# Editing an antibody against NLR family CARD domain-containing protein 4

The target is NLR family CARD domain-containing protein 4, with this sequence from isoform 4: MNFIKDNSRALIQRMGMTVIKQITDDLFVWNVLNREEVNIICCEKVEQDAARGIIHMILKKGSESCNLFLKSLKEWNYPLFQDLNGQSLLTA

The starting antibody Fv, numbered sequentially along each chain: VH: EVQLLESGGGVVQPGGSLRLSCAASGFTDDNKLMNWVRQAPGRGLEWVSAITIVHGHTYYADSVKGRFTISRDNSKNTLYLQMNSLRAEDTAVYYCAKDEVEELGGGYDIHFAYWGQGTLVTVSS VL: DIVMTQSPLSLPVTPGEPASISCRSSQSYDMFLAGDQLDWYLQKPGQSPQLLIYLTSNRYSGVPDRFSGSGSGTDFTLKISRVEAEDVGVYYCMQMDYFRATFGQGTRLEIK

In silico complex, binder last:
Amino acid sequence: MNFIKDNSRALIQRMGMTVIKQITDDLFVWNVLNREEVNIICCEKVEQDAARGIIHMILKKGSESCNLFLKSLKEWNYPLFQDLNGQSLLTA
Amino acid sequence: EVQLLESGGGVVQPGGSLRLSCAASGFTDDNKLMNWVRQAPGRGLEWVSAITIVHGHTYYADSVKGRFTISRDNSKNTLYLQMNSLRAEDTAVYYCAKDEVEELGGGYDIHFAYWGQGTLVTVSS
Amino acid sequence: DIVMTQSPLSLPVTPGEPASISCRSSQSYDMFLAGDQLDWYLQKPGQSPQLLIYLTSNRYSGVPDRFSGSGSGTDFTLKISRVEAEDVGVYYCMQMDYFRATFGQGTRLEIK
């Protein structure tokens, strides 16, 4: 949870639409997002708005949902995950 | 009632190709992940491939990666498995399988609640 | 990659007596997931597999209460308190890692 909160600006700017779609599918399969939430994210045309939406949703859902988001981020954008995780280790 | 019906199995020579279909019927508005699982004669179950429903992201077992392609026809609620470069070890009954429509309590993983009857693929020289 | 190892592979049982099947996973924990999750499937002769137990200990709809699951970490157990003739078949444990399912080798339960 804190990792996502602390890195929210970087996530919004750097995830990218392709990765957002990949993460959305994973979170839907894992029952983190429901159909309405998926539809909201999928209707966003600007990738930063879609990223902001997904981050807002998972932060409200608690630590397990946040952990699954990070698992999906690691799978689909490992360079971003690694860069932010390295920064978190330095500032923890 | 959710029903899954596989078809397209048959006998092919090594190196050949075959396309399997799985017709899904019943209420599938909430389906999330569709799967192929196979069982060689007298052997155990082996997961083969999965596809997500919203954006169609695909996942493969290492034993079939590069040779098999999973796909779905959105208009017909039908799952496909295109099998190329078939080998003797691909001989199996192929099942399509999916999770429960409603979330099973407590877990985040997929639980194969629905299975088809299977279709036999035989690869023989 | 997960490796699932079942024991025993063949289990002859007298009707009315208990049975126990073990499953061991090569992996115990994912840093992103809370707890271990394991399913049990039964394949009766000539039939497709059916979900029996999900999330280690929960019986799927219609499964008799003589079936119970337990375990944690890498070690899981399926128990049948009193085996009946209809319980004949092959039992598979299954664990998933990022949508990739891995099944155990199967345990063939037969009536003596």

All structures and binding outcomes here are computed, and none has been measured.

## Aromatic contacts around target Trp30

Is heavy Tyr59Gln/Tyr108Glu a good or bad idea for binding? A bad one; predicted binding drops. Heavy Tyr59 hydrogen-bonds to target Asp26 and rests against Trp76, whereas glutamine only grazes Trp76. Heavy Tyr108 covers target Trp30, Val32, Glu64 and Leu68 and hydrogen-bonds to Glu64. Glutamate makes no lasting contact, probably because it suits neither the greasy surface nor the nearby acid.

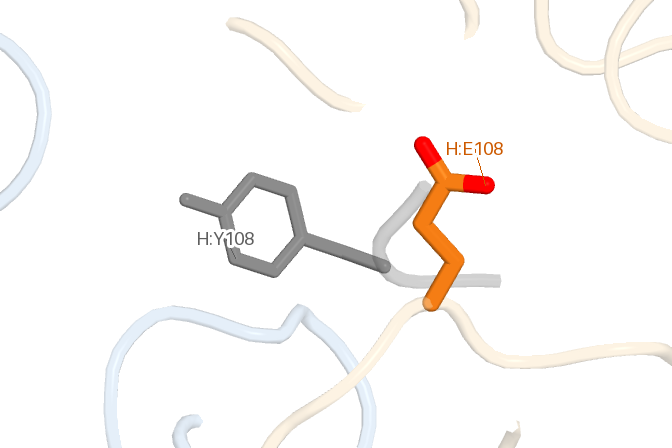
Heavy Tyr108Glu, with the old binder overlaid on the new pose, the old side chain gray and the new orange; target residues, blue in close-ups, are too distant to appear. Dashes in these pictures mark polar contacts in a single prediction; the text follows the consensus of the predictions, so the two can differ.

Where does heavy Asn31Ile with light Tyr98Asp land relative to the incumbent, the best design so far? Below it, in the prediction. Light Tyr98 lies against target Asp26, Trp30, Lys71, Ser72 and Glu75, hydrogen-bonding to Asp26, Ser72 and Trp76. Aspartate gives this up and puts a negative charge near Glu75, a likely repulsion. Heavy position 31 stays at the fringe.

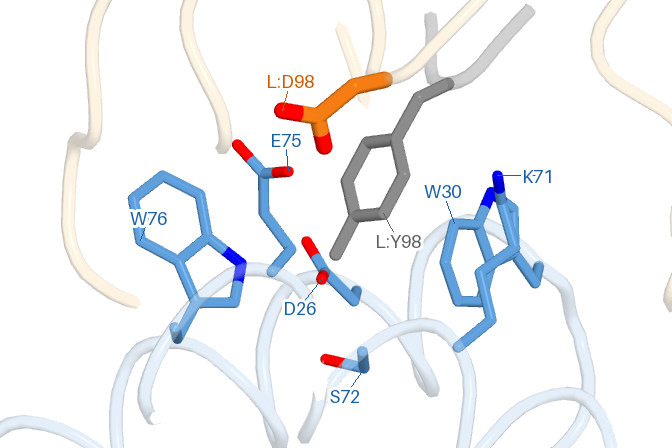
Light Tyr98Asp among target Asp26, Trp30, Lys71, Ser72, Glu75 and Trp76.

Would you keep or drop heavy Ile110Leu with light Tyr98Phe? Drop it; modelled binding suffers. Leucine meets target Val29 as isoleucine does, and phenylalanine preserves the ring's packing but loses the hydrogen bonds. Other contacts slip too, including the salt bridge from light Asp30 to target Lys71. Neither edit can be blamed alone.

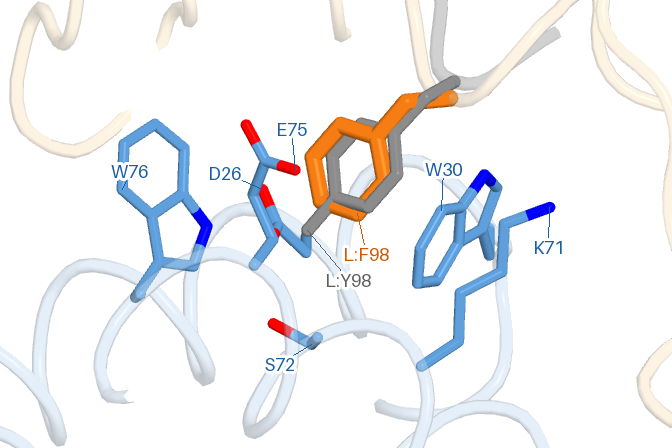
Light Tyr98Phe beside target Asp26, Trp30, Ser72 and Trp76.

Is heavy Lys32Ala/Tyr108Leu a good idea? No; predicted binding falls sharply. The candidate cannot be placed reliably on the target, so its contacts are unknown. Alanine cannot reproduce heavy Lys32's hydrogen bonds to target Asn31 and the Phe28 backbone, while leucine lacks the hydroxyl that heavy Tyr108 offers target Glu64. Both losses may matter.

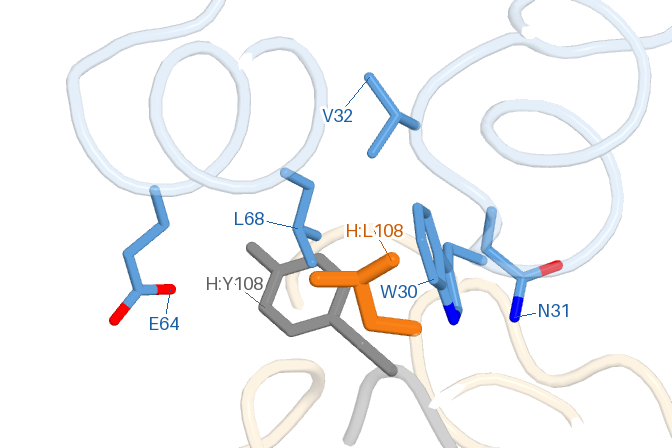
Heavy Tyr108Leu, overlaid on the earlier pose, near target Trp30, Val32, Glu64 and Leu68.

Where does heavy Asn31Arg with light Phe99Asp land against the incumbent? Far below it, with no dependable predicted arrangement. Light Phe99 sits against target Asp26, Val29 and Trp30, so aspartate would plausibly bury a charge beside another acid. Heavy Asn31 only brushes target Phe28, though arginine there could also contribute.

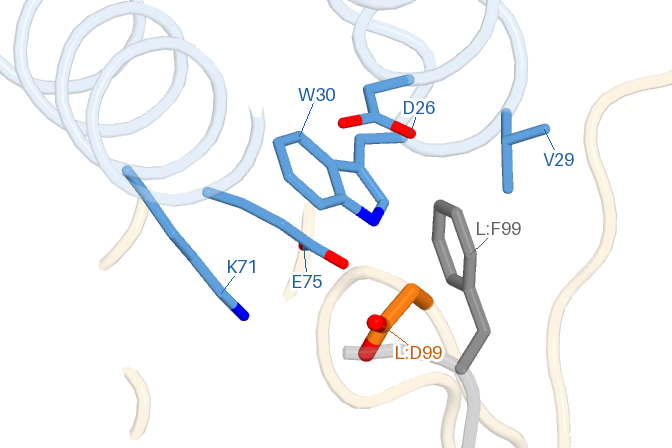
Light Phe99Asp with target Asp26, Val29, Trp30, Lys71 and Glu75.

## The surface around target Phe28 and Val29

Would you keep heavy Lys32His with light Tyr98Phe? Drop it; predicted binding suffers badly, and the placement is uncertain. Heavy Lys32 stretches along target Phe28 and Val29, and the shorter, mostly neutral histidine may miss its polar partners. The light edit also removes a hydrogen-bonding hydroxyl.

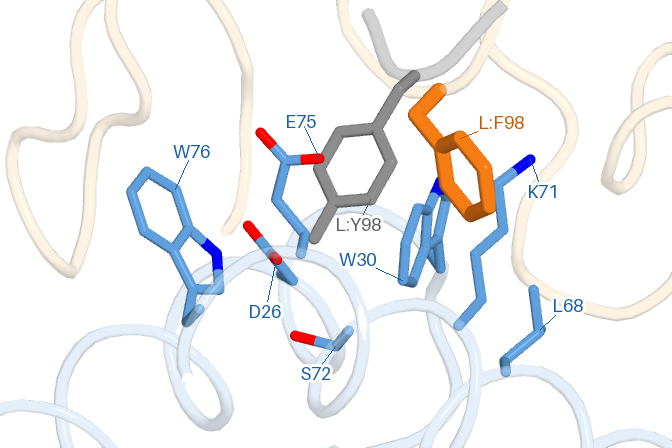
Light Tyr98Phe, overlaid on the earlier pose, near target Asp26, Trp30, Ser72 and Trp76.

What about heavy Ile110Arg with light Tyr98Ala, good idea or bad? Bad; computed binding drops steeply, and no trustworthy complex emerges. Arginine brings a long, charged side chain to a nonpolar contact with target Val29, while alanine removes the ring lying against target Trp30 and Lys71. Either could disrupt the fit.

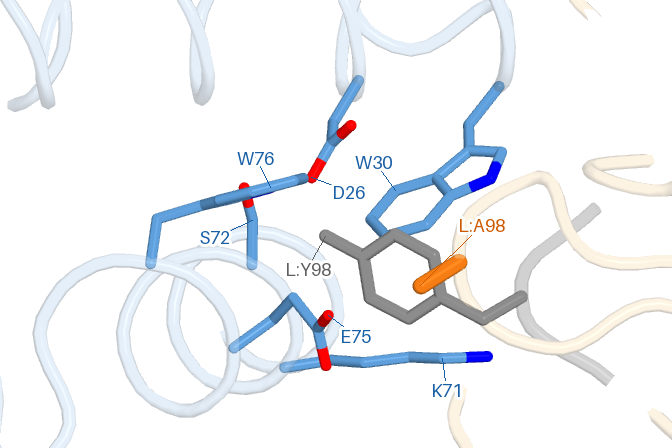
Light Tyr98Ala with target Asp26, Trp30, Lys71, Ser72, Glu75 and Trp76.

Where does heavy Lys32His/Leu33Ile stand relative to the incumbent? Far below it in predicted binding. Both original residues touch target Val29, but the new contacts are unresolved. Histidine may again lack lysine's reach, and isoleucine's branch near the backbone may fit differently from leucine's.

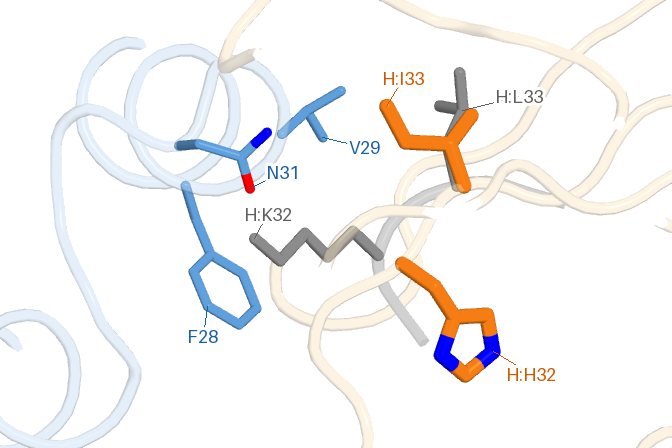
Heavy Lys32His/Leu33Ile, overlaid on the earlier pose, beside target Phe28, Val29 and Asn31.

Would you keep or drop heavy Val54Ala with light Phe32Leu? Drop it; expected binding is much weaker. Alanine retains valine's contact with target Phe28 but no longer reaches Val38. Light Phe32 spans target Asn67, Leu70, Lys71 and Lys74, whereas leucine merely skims Leu68. Light Asp30's salt bridge to target Lys71 also disappears. The smaller side chains probably cover too little surface.

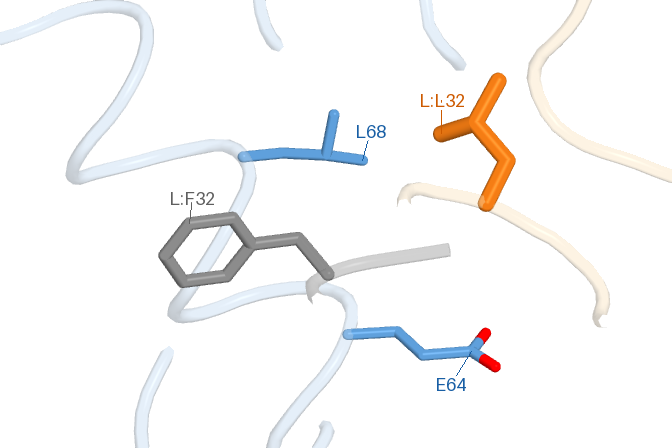
Light Phe32Leu near target Glu64 and Leu68, with the old binder overlaid on the new pose.

## Target Asp25, Asp26 and the surrounding rim

Is heavy Thr52Ile/Tyr59Phe good or bad for binding? Bad; predicted binding falls a long way, leaving the geometry in doubt. Heavy Thr52 hydrogen-bonds to target Asp25, and heavy Tyr59 to target Asp26. Both edits remove a hydroxyl, which suggests that nonpolar bulk is a poor substitute beside these acids.

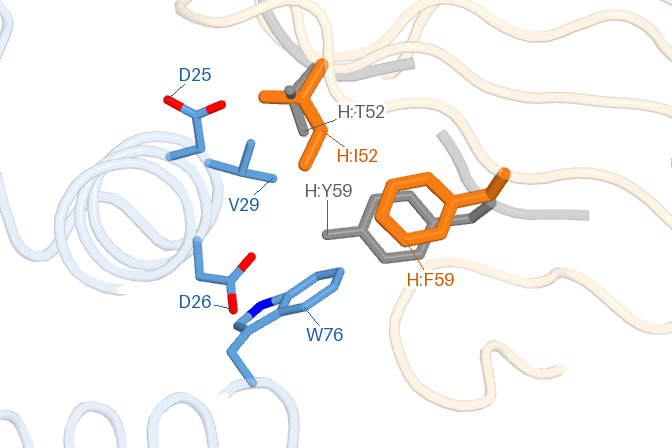
Heavy Thr52Ile/Tyr59Phe with target Asp25, Asp26, Val29 and Trp76.

Where does heavy Lys32Met with light Phe99Ile land? Far below the incumbent, without a credible predicted placement. Methionine resembles lysine's stalk but lacks the amine for hydrogen bonding to target Asn31. Isoleucine remains greasy but offers no flat ring to target Val29 and Trp30. Hydrophobicity alone seems insufficient for at least one of these positions.

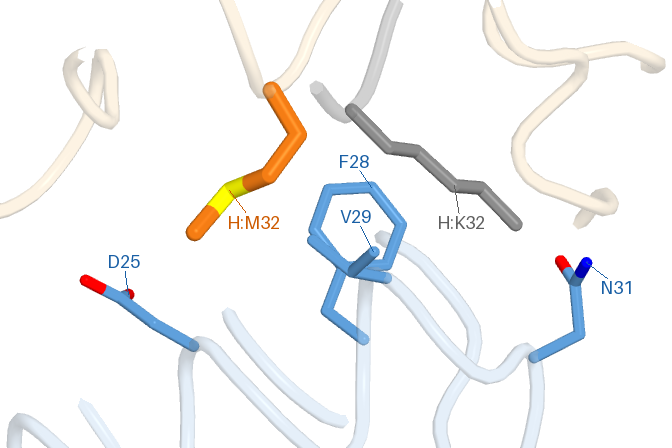
Heavy Lys32Met beside target Asp25, Phe28, Val29 and Asn31.

Would you keep heavy Gly56Phe with light Tyr98Phe? Keep it; predicted binding improves, and both edits enter the incumbent. Light Phe98 loses tyrosine's hydrogen bonds but retains its packing and leans on target Trp76. Heavy Phe56, like glycine, only grazes target Asp25, yet heavy Asp30 and Ile53 now settle against target Phe28, perhaps through a loop adjustment. Since light Tyr98Phe also appears in losing candidates, its partner edit seems to matter, but neither is tested alone.

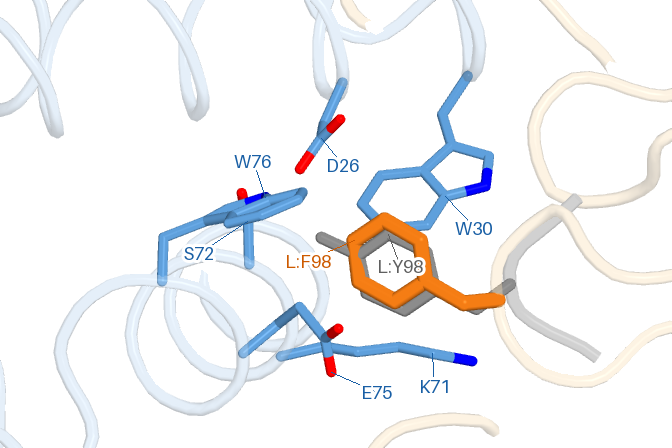
Light Tyr98Phe among target Asp26, Trp30, Lys71, Ser72, Glu75 and Trp76.

Is heavy His55Gly/Gly107Ile a good idea? No; modelled binding drops far below the new incumbent's. Heavy His55 lies against target Lys21 and Asp25 and hydrogen-bonds to Asp25 through both side chain and backbone. Glycine retains only the backbone bond, and heavy His57 also loses target Lys21. Heavy Ile107 just brushes target Glu64. New contacts from heavy Thr52 and Val54 apparently cannot compensate.

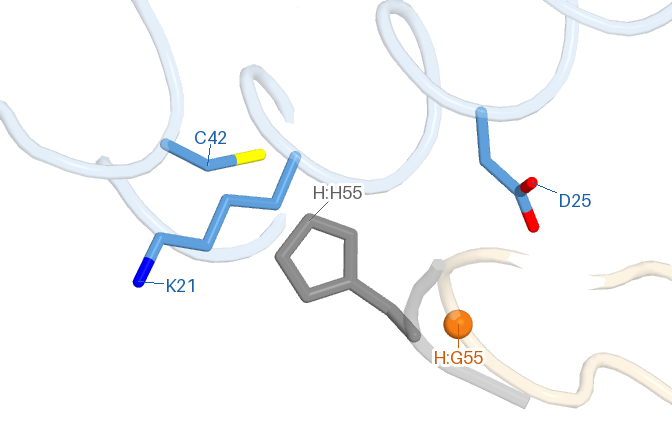
Heavy His55Gly with target Lys21, Asp25 and Cys42.

Where does heavy Asn31Asp/Val101Ala land relative to the incumbent? Above it in predicted binding, so both edits carry forward. Neither position holds a steady target contact before or after. Elsewhere, heavy Tyr108 regains target Val32 and light Asp97 regains its salt bridge to target Lys71, while heavy Asp30 leaves target Phe28. The effect may be indirect; the contacts do not establish its cause.

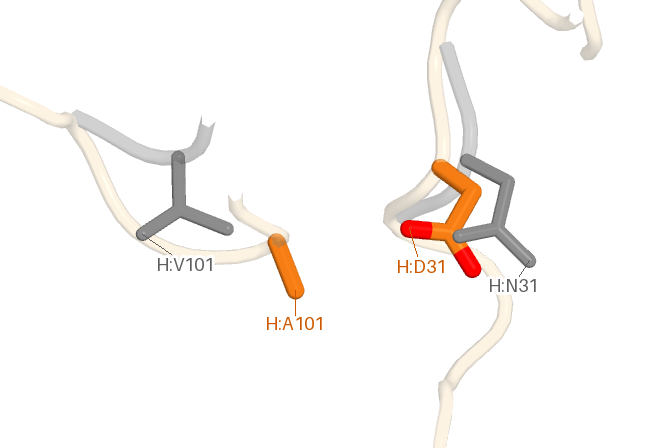
Heavy Asn31Asp/Val101Ala, with no target residue near enough to draw.

Would you keep or drop heavy His55Gly/Ile110Leu? Drop it; computed binding suffers greatly. Glycine now has no stable hold on the target, and heavy His57 again loses target Lys21, while leucine preserves the contact with target Val29. Removing histidine is the likelier cause, although both edits have appeared only in losing pairs.

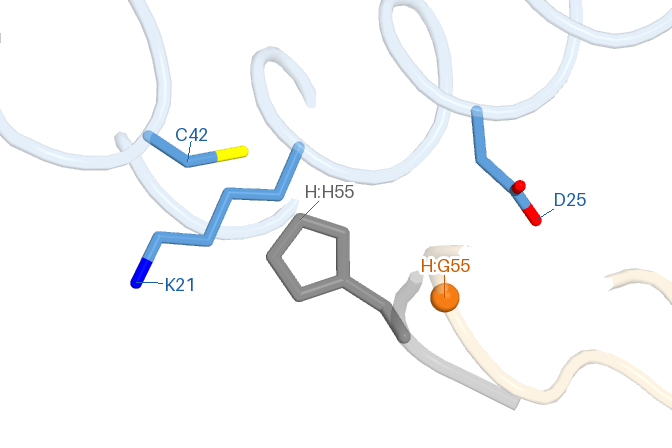
Heavy His55Gly near target Lys21, Asp25 and Cys42.

## The whole interface

The best design carries heavy Asn31Asp/Gly56Phe/Val101Ala and light Tyr98Phe. It is predicted to bind far better than the start, with a confidently modelled interface.

Its sequence is: VH: EVQLLESGGGVVQPGGSLRLSCAASGFTDDDKLMNWVRQAPGRGLEWVSAITIVHFHTYYADSVKGRFTISRDNSKNTLYLQMNSLRAEDTAVYYCAKDEAEELGGGYDIHFAYWGQGTLVTVSS VL: DIVMTQSPLSLPVTPGEPASISCRSSQSYDMFLAGDQLDWYLQKPGQSPQLLIYLTSNRYSGVPDRFSGSGSGTDFTLKISRVEAEDVGVYYCMQMDFFRATFGQGTRLEIK

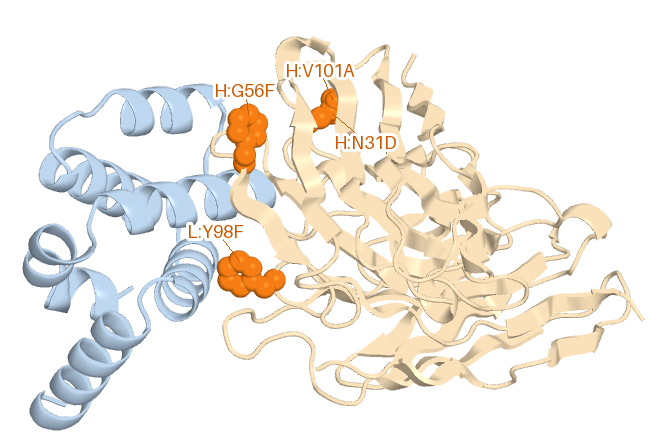
The final complex, with the target pale blue, the binder pale orange and side chains that differ from the start as orange spheres.

What does this target want from a binder? Every candidate pairs two edits, so preferences at single positions are inferences. The predictions favor hydrogen-bond donors facing target Asp25 and Asp26, supplied by heavy Thr52, His55, His57 and Tyr59. They also favor the long, amine-tipped heavy Lys32 beside target Phe28 and Asn31.

Aromatic rings are favored at heavy 108 and light 32, 98 and 99, covering target Trp30 and the helix around Lys71. At light 98 the hydroxyl appears dispensable in a suitable context. The best design also retains nonpolar heavy Leu33, Val54 and Ile110 around target Phe28 and Val29, and acidic light Asp30 and Asp97 beside target Lys71.

The predictions disfavor replacing those rings with acidic or aliphatic side chains, stripping the heavy chain's donors, or shrinking residues that already fit. They leave more room for change at positions with little direct contact, such as heavy 31, 56 and 101.